# Mutational analysis of a minibinder against Galdieria profilin

The target is profilin from Galdieria: MSWSCLPSEDVEWSRKIYELVNSQHSAKVTGVALLLQPGYCVASYGDLKDCFRCNQAENPVASTTDTDYSLFVSKEATTLFEALESVVFVFTQKSNDVIEWKPIIFQQSKYVVVKATECSCLAITKNRKQGIVLSQLAQGLLLVSHFKSPSVPNVVYCKVELLADKFRKT

The starting minibinder is: QSEILKELAKKLLELNKAYDSASKSEKKAIEKEQIETYKEVAKVAESPDDFKRIIRQLLSEKFENVN

All structures and changes in binding described here are computed predictions, not measurements.

## The helical face around target Leu36 and Phe72

The first candidate, carrying the binder mutations Leu13Met and Leu59Gln, is computed to be strongly negative for binding relative to the start. Position 13 leaves target Leu36, position 59 keeps target Trp13 but loses Leu141, and the binder shifts. A polar amide probably substitutes poorly for leucine on this hydrophobic surface.

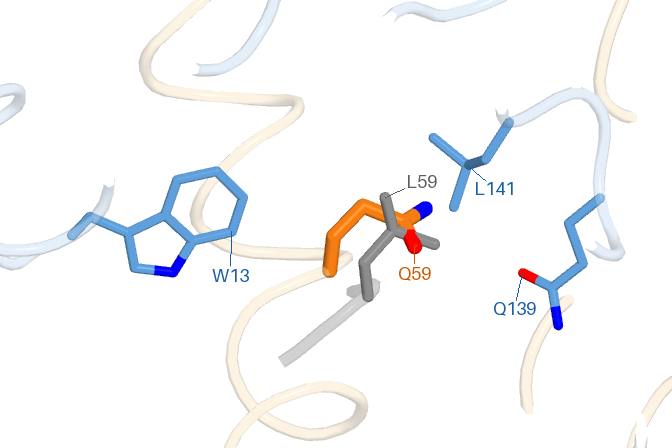
Leu59Gln near target Trp13, Gln139 and Leu141, with the old side chain gray, the new one orange and target residues blue. Here and below, any dashes link polar atoms that lie close in one sampled model; the text follows the consensus of the predictions, so the two can differ.

For Val41Tyr with Lys43Leu, the prediction is reduced binding. Tyrosine meets target Phe72 as valine does, but binder Phe51 loses that ring, suggesting that the added bulk disturbs nearby packing. Neither residue at position 43 engages the target consistently.

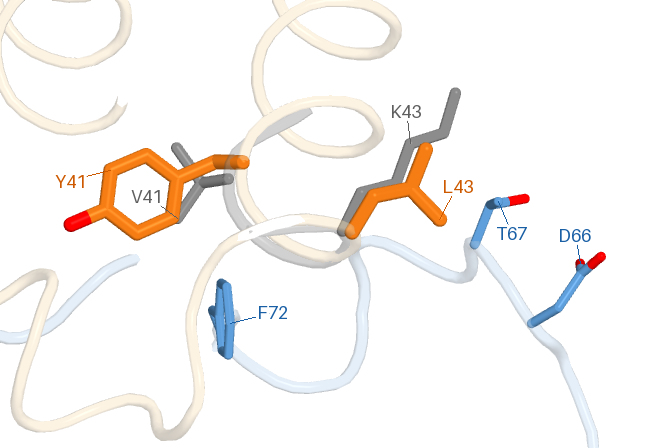
Val41Tyr and Lys43Leu, with target Asp66, Thr67 and Phe72.

Predicted affinity following Lys27Arg and Ala45Glu is roughly maintained. Arginine turns a marginal contact with target Glu85 into a salt bridge, while position 45 still has no stable partner. The new charge pair brings no clear net gain, and neither mutation is kept.

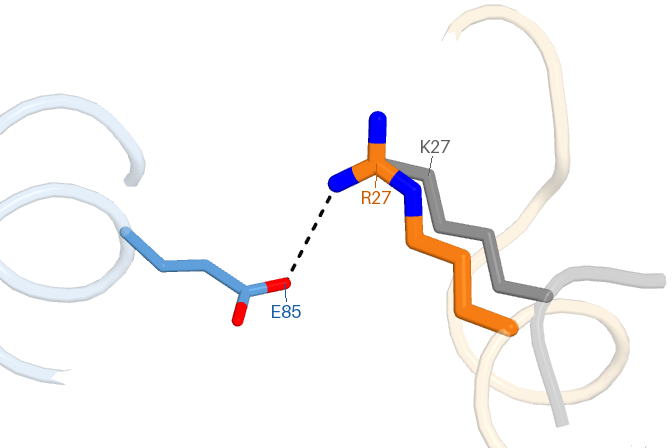
Lys27Arg beside target Glu85.

With Gln57Phe and Leu59Asn, modelled binding moves sharply downward. The binder cannot be placed reliably, so its new contacts are unknown. Gln57 has no regular partner to lose, whereas Leu59 rests against target Trp13 and Leu141, which again casts suspicion on a polar residue at position 59.

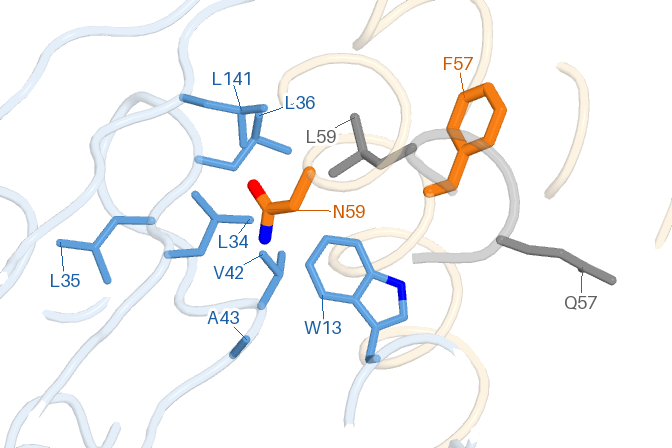
Leu59Asn and Gln57Phe laid onto the earlier pose, near target Trp13, Leu36, Val42 and Leu141.

If Leu12Gly and Gln34His are applied, binding is expected to fall steeply. Histidine reaches target Pro38, but glycine gives up the contact with target Leu36, and binder Tyr38 loses target Gln37 and Phe72. Glycine may also destabilize the first helix.

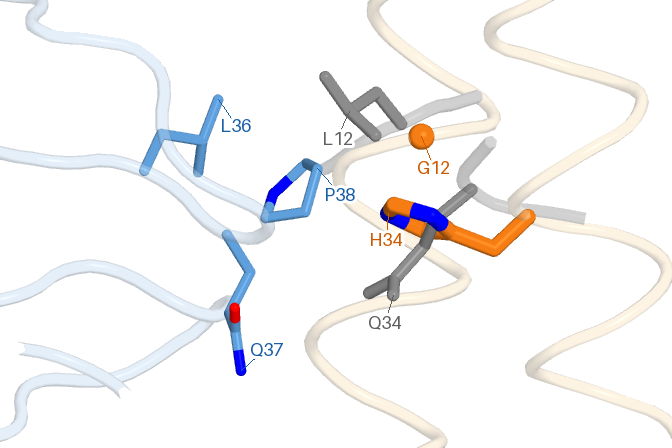
Gln34His and Leu12Gly, with target Leu36, Gln37 and Pro38.

Against the starting sequence, still the best design so far, Val41Phe with Phe63Ile is computed to be negative for binding. Despite its size, Phe41 only grazes target Phe72. Ile63 retains target Phe167 but exchanges Leu141 and Thr170 for Trp13 and Ile17, perhaps because a branched side chain cannot lie where the flat ring does.

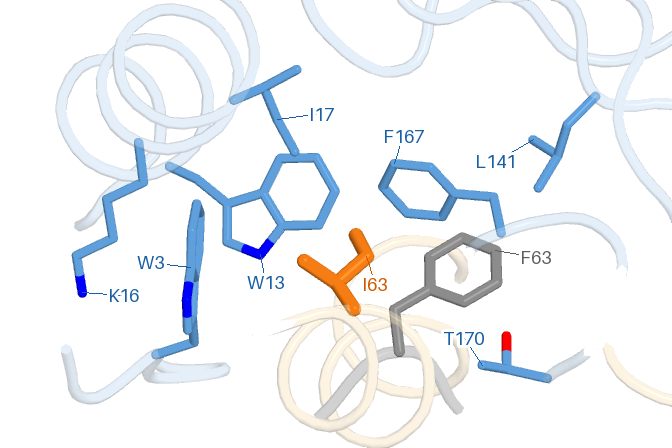
Phe63Ile among target Trp13, Ile17, Leu141, Phe167 and Thr170.

For Leu13Arg with Ala42Lys, the prediction is greatly reduced binding. Lys42 lies against target Tyr69, but Arg13 abandons target Leu36 and the binder repositions. As methionine at position 13 also accompanies a shift, leucine's shape may matter as well as its hydrophobicity.

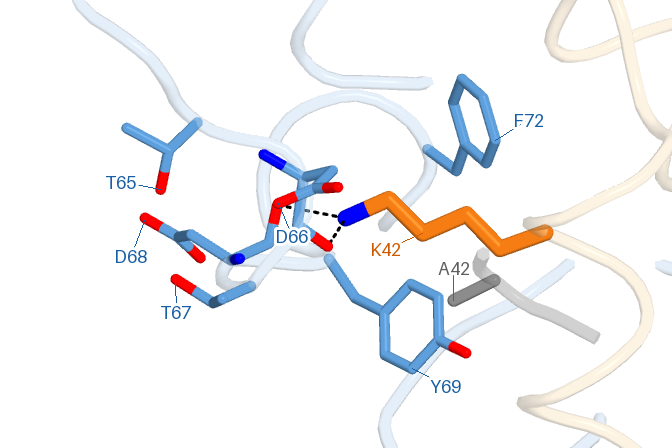
Ala42Lys near target Asp68, Tyr69 and Phe72, with the old binder laid onto the new pose.

## Target Gln37, Gln139 and the adjoining aromatic surfaces

Predicted affinity following Tyr19Lys and Lys52Glu decreases. Lys19 lacks tyrosine's hydrogen bond to target Glu85 and only brushes Gln37. Position 52 loses its backbone hydrogen bond to target Tyr40 and most of its contact with Val42, so either mutation could be responsible.

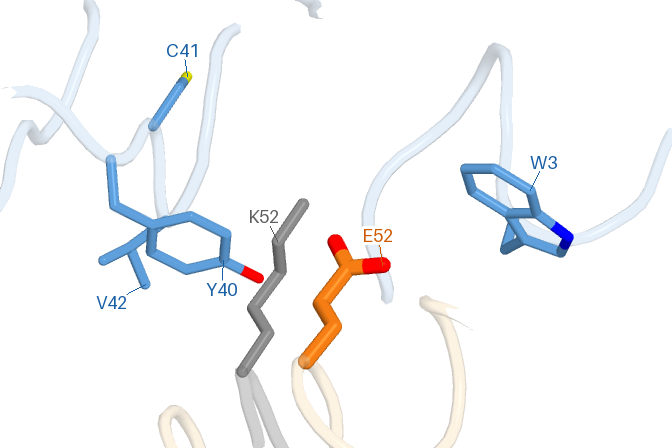
Lys52Glu beside target Tyr40, Cys41 and Val42.

With Asn16Tyr and Lys43Glu, the modelled direction of binding is steeply downward. Tyr16 moves a hydrogen bond from the target backbone at Gln139 to Gln37 and reaches target Leu36, which binder Leu12 and Leu13 both lose. The ring plausibly crowds out its neighbours, while position 43 remains uninvolved in the interface.

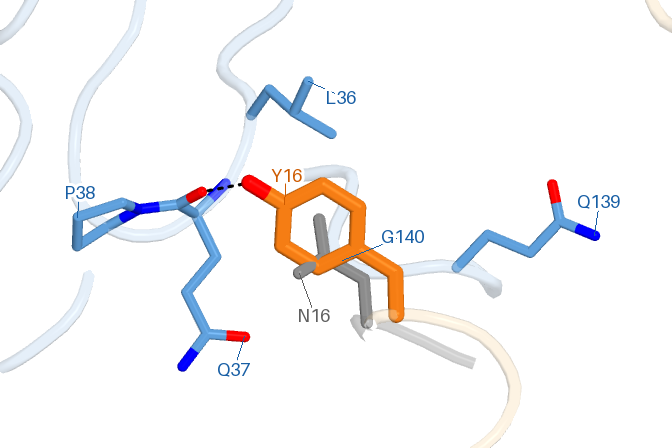
Asn16Tyr among target Leu36, Gln37, Gln139 and Gly140.

If Lys17Ala and Val41Trp are introduced, binding is expected to go down. Position 17 stays at the fringe of target Gln139, while tryptophan loses target Phe72. Each aromatic residue at position 41 thus accompanies a decline, suggesting limited room.

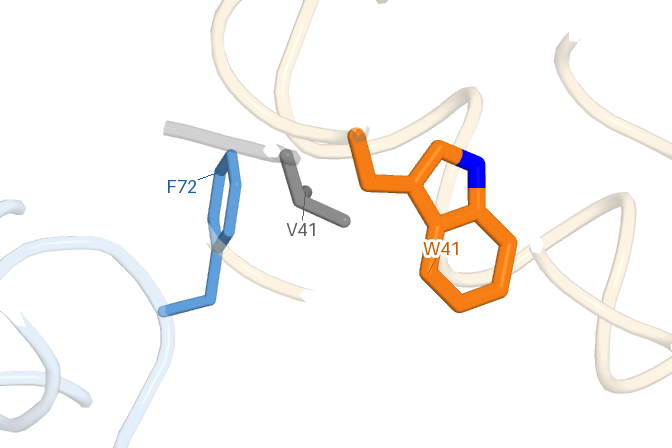
Val41Trp with target Phe72.

The candidate combining Tyr19Ser and Phe63Ile is computed to be negative for binding. The short serine loses the hydrogen bond to target Glu85 and scarcely reaches Gln37, while Ile63 again trades target Leu141 and Thr170 for Trp13 and Ile17. Both removed rings may contribute, although their effects cannot be separated.

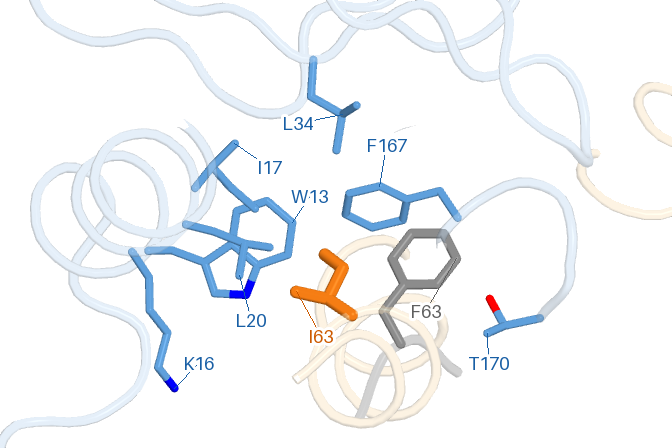
Phe63Ile near target Trp13, Ile17, Phe167 and Thr170.

For Tyr38Phe with Asn67Leu, the prediction is enhanced binding. Phe38 forfeits a hydrogen bond to the backbone of target Gln37 but keeps target Pro38, Tyr40, Tyr69 and Phe72 and adds Val73. Leu67 meets target Phe167, whereas asparagine has no steady partner. Both mutations plausibly suit these nonpolar surroundings, and both are carried forward in the best design so far.

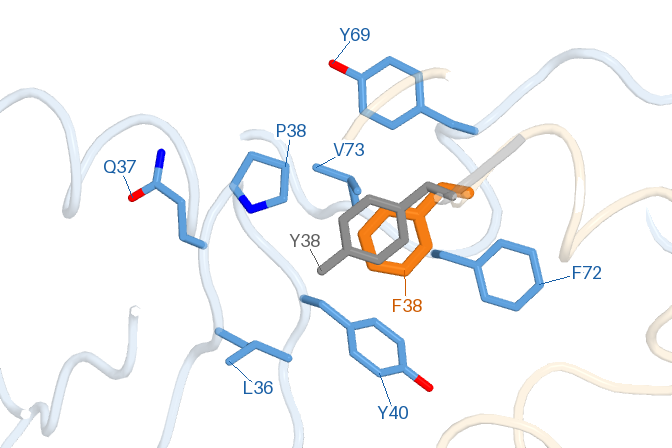
Tyr38Phe among target Pro38, Tyr40, Tyr69, Phe72 and Val73.

## Packing against target Leu36, Val42 and Phe72

With this new reference, predicted affinity following Leu12Met and Leu13Asp decreases sharply. Both positions lose target Leu36, with Met12 merely skimming target Gln139, and the binder moves. Burying aspartate against a leucine would be costly, which may drive the rearrangement.

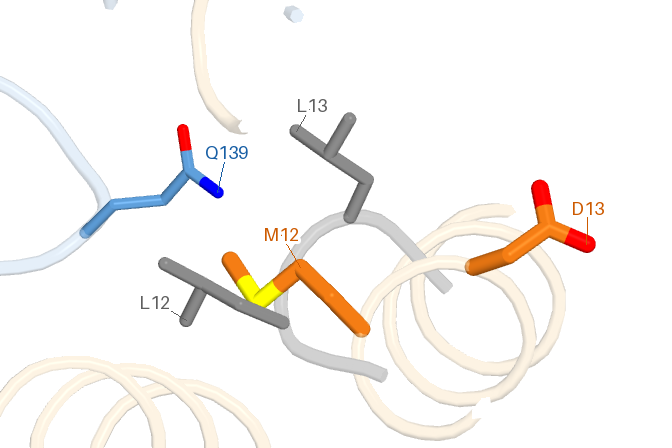
Leu12Met and Leu13Asp with target Gln139, the old binder laid onto the new pose.

Gln34Gly with Ile55Thr sends modelled binding far downward. Glycine removes the contact that Gln34 now makes with target Pro38, and Thr55 keeps target Val42 but exchanges Leu36 for Tyr40. Both replacements favor helices less than the original residues, so a less stable fold may contribute.

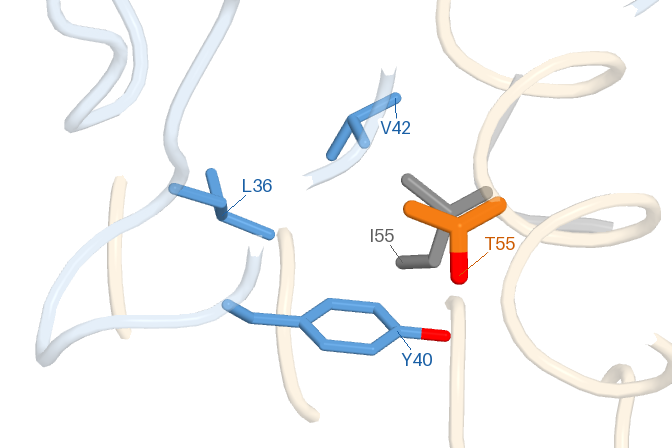
Ile55Thr beside target Leu36, Tyr40 and Val42.

If Val41Pro and Pro48Thr are applied, binding is expected to drop greatly. Both positions release target Phe72, and Thr48 meets target Cys54 in an altered pose. Proline lacks a backbone amide hydrogen and probably distorts the second helix.

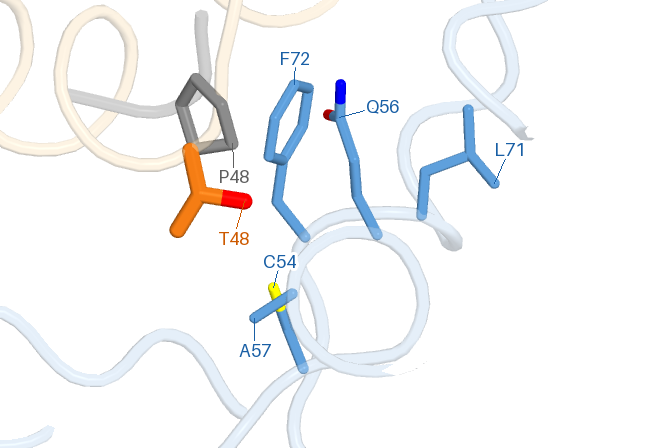
Pro48Thr near target Cys54, Gln56 and Phe72.

## The target's Gln139 loop and terminal helices

Against the best design so far, Asn16Ala with Val66Ile is computed to be positive for binding. Alanine gives up hydrogen bonds to the target backbone at Gln37 and Gln139 and settles against Leu36, while binder Asp20 gains a hydrogen bond to the backbone of target Gly140. Ile66 retains target Lys166 and Phe167. The smaller alanine may let the first helix seat better, or isoleucine may fill its site more fully. Both mutations are carried forward.

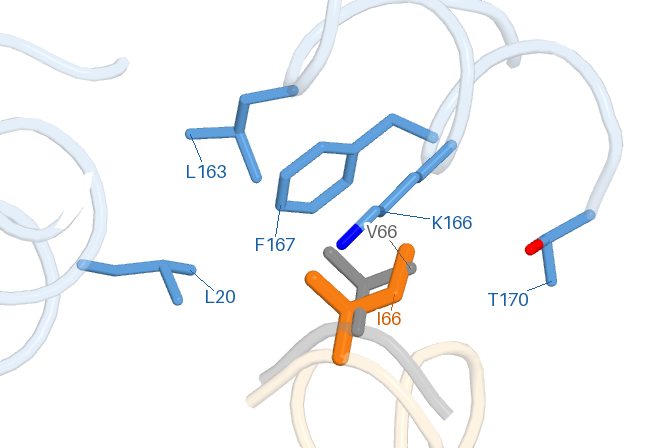
Val66Ile near target Leu163, Lys166 and Phe167.

For Asp49Leu with Lys62Arg, the prediction is essentially unchanged binding. Leucine replaces a like-charge approach to target Asp10 with direct packing, and arginine adds a hydrogen bond to target Gln139. These apparently favorable contacts do not explain the flat result, and the pair is not retained.

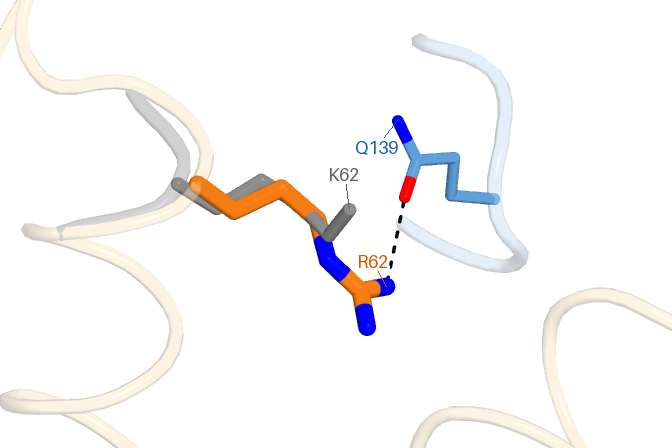
Lys62Arg beside target Gln139.

Predicted affinity following Ala16Val and Phe63Leu decreases greatly. Valine adds target Gln37 and Gly140 to the Leu36 contact, possibly crowding the site. Leu63 keeps target Phe167 and gains Trp13 but loses Leu141 and Thr170, much as isoleucine does.

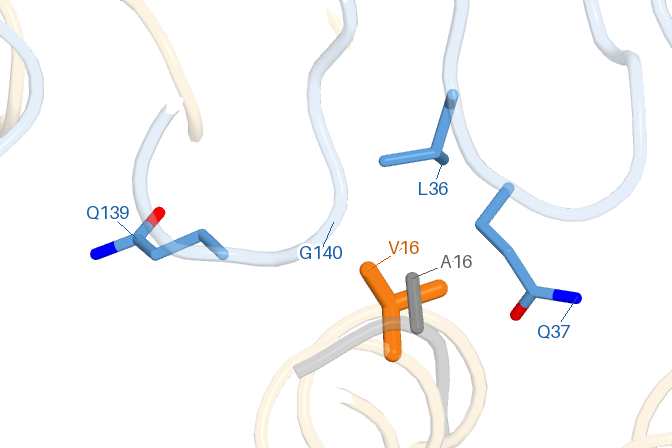
Ala16Val among target Leu36, Gln37, Gln139 and Gly140.

## The interface as a whole

The best design overall carries Asn16Ala, Tyr38Phe, Val66Ile and Asn67Leu. It has a confidently modelled interface and is predicted to bind far better than the start.

Its sequence is: QSEILKELAKKLLELAKAYDSASKSEKKAIEKEQIETFKEVAKVAESPDDFKRIIRQLLSEKFENIL

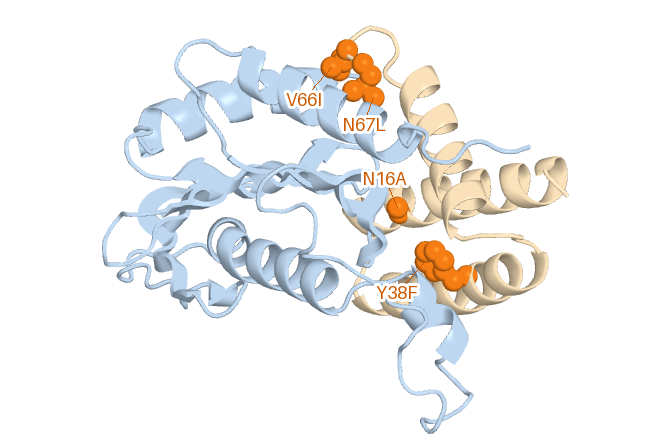
The final complex, with the target pale blue, the binder pale orange and side chains that differ from the start as orange spheres.

Because every candidate pairs mutations, preferences at single positions are inferences. The predictions favor closely fitted hydrophobic side chains: binder Leu13 and a small Ala16 against target Leu36, binder Phe38 among target Tyr40, Tyr69, Phe72 and Val73, and a compact binder Val41 beside target Phe72. Binder Ile55 and Leu59 cover target Val42, while the aromatic Phe63 and aliphatic Ile66 and Leu67 of the binder surround target Phe167. At the margins, binder Tyr19 rests on target Gln37, and binder Arg56, never varied, forms a salt bridge with target Asp10.

The predictions disfavor replacing binder Leu13 or Tyr19, polar residues at positions 55 and 59, bulky or branched residues at 16, aromatic rings at 41, aliphatic residues at 63, and new glycines or prolines within helices. Additional peripheral salt bridges or hydrogen bonds bring no evident predicted benefit.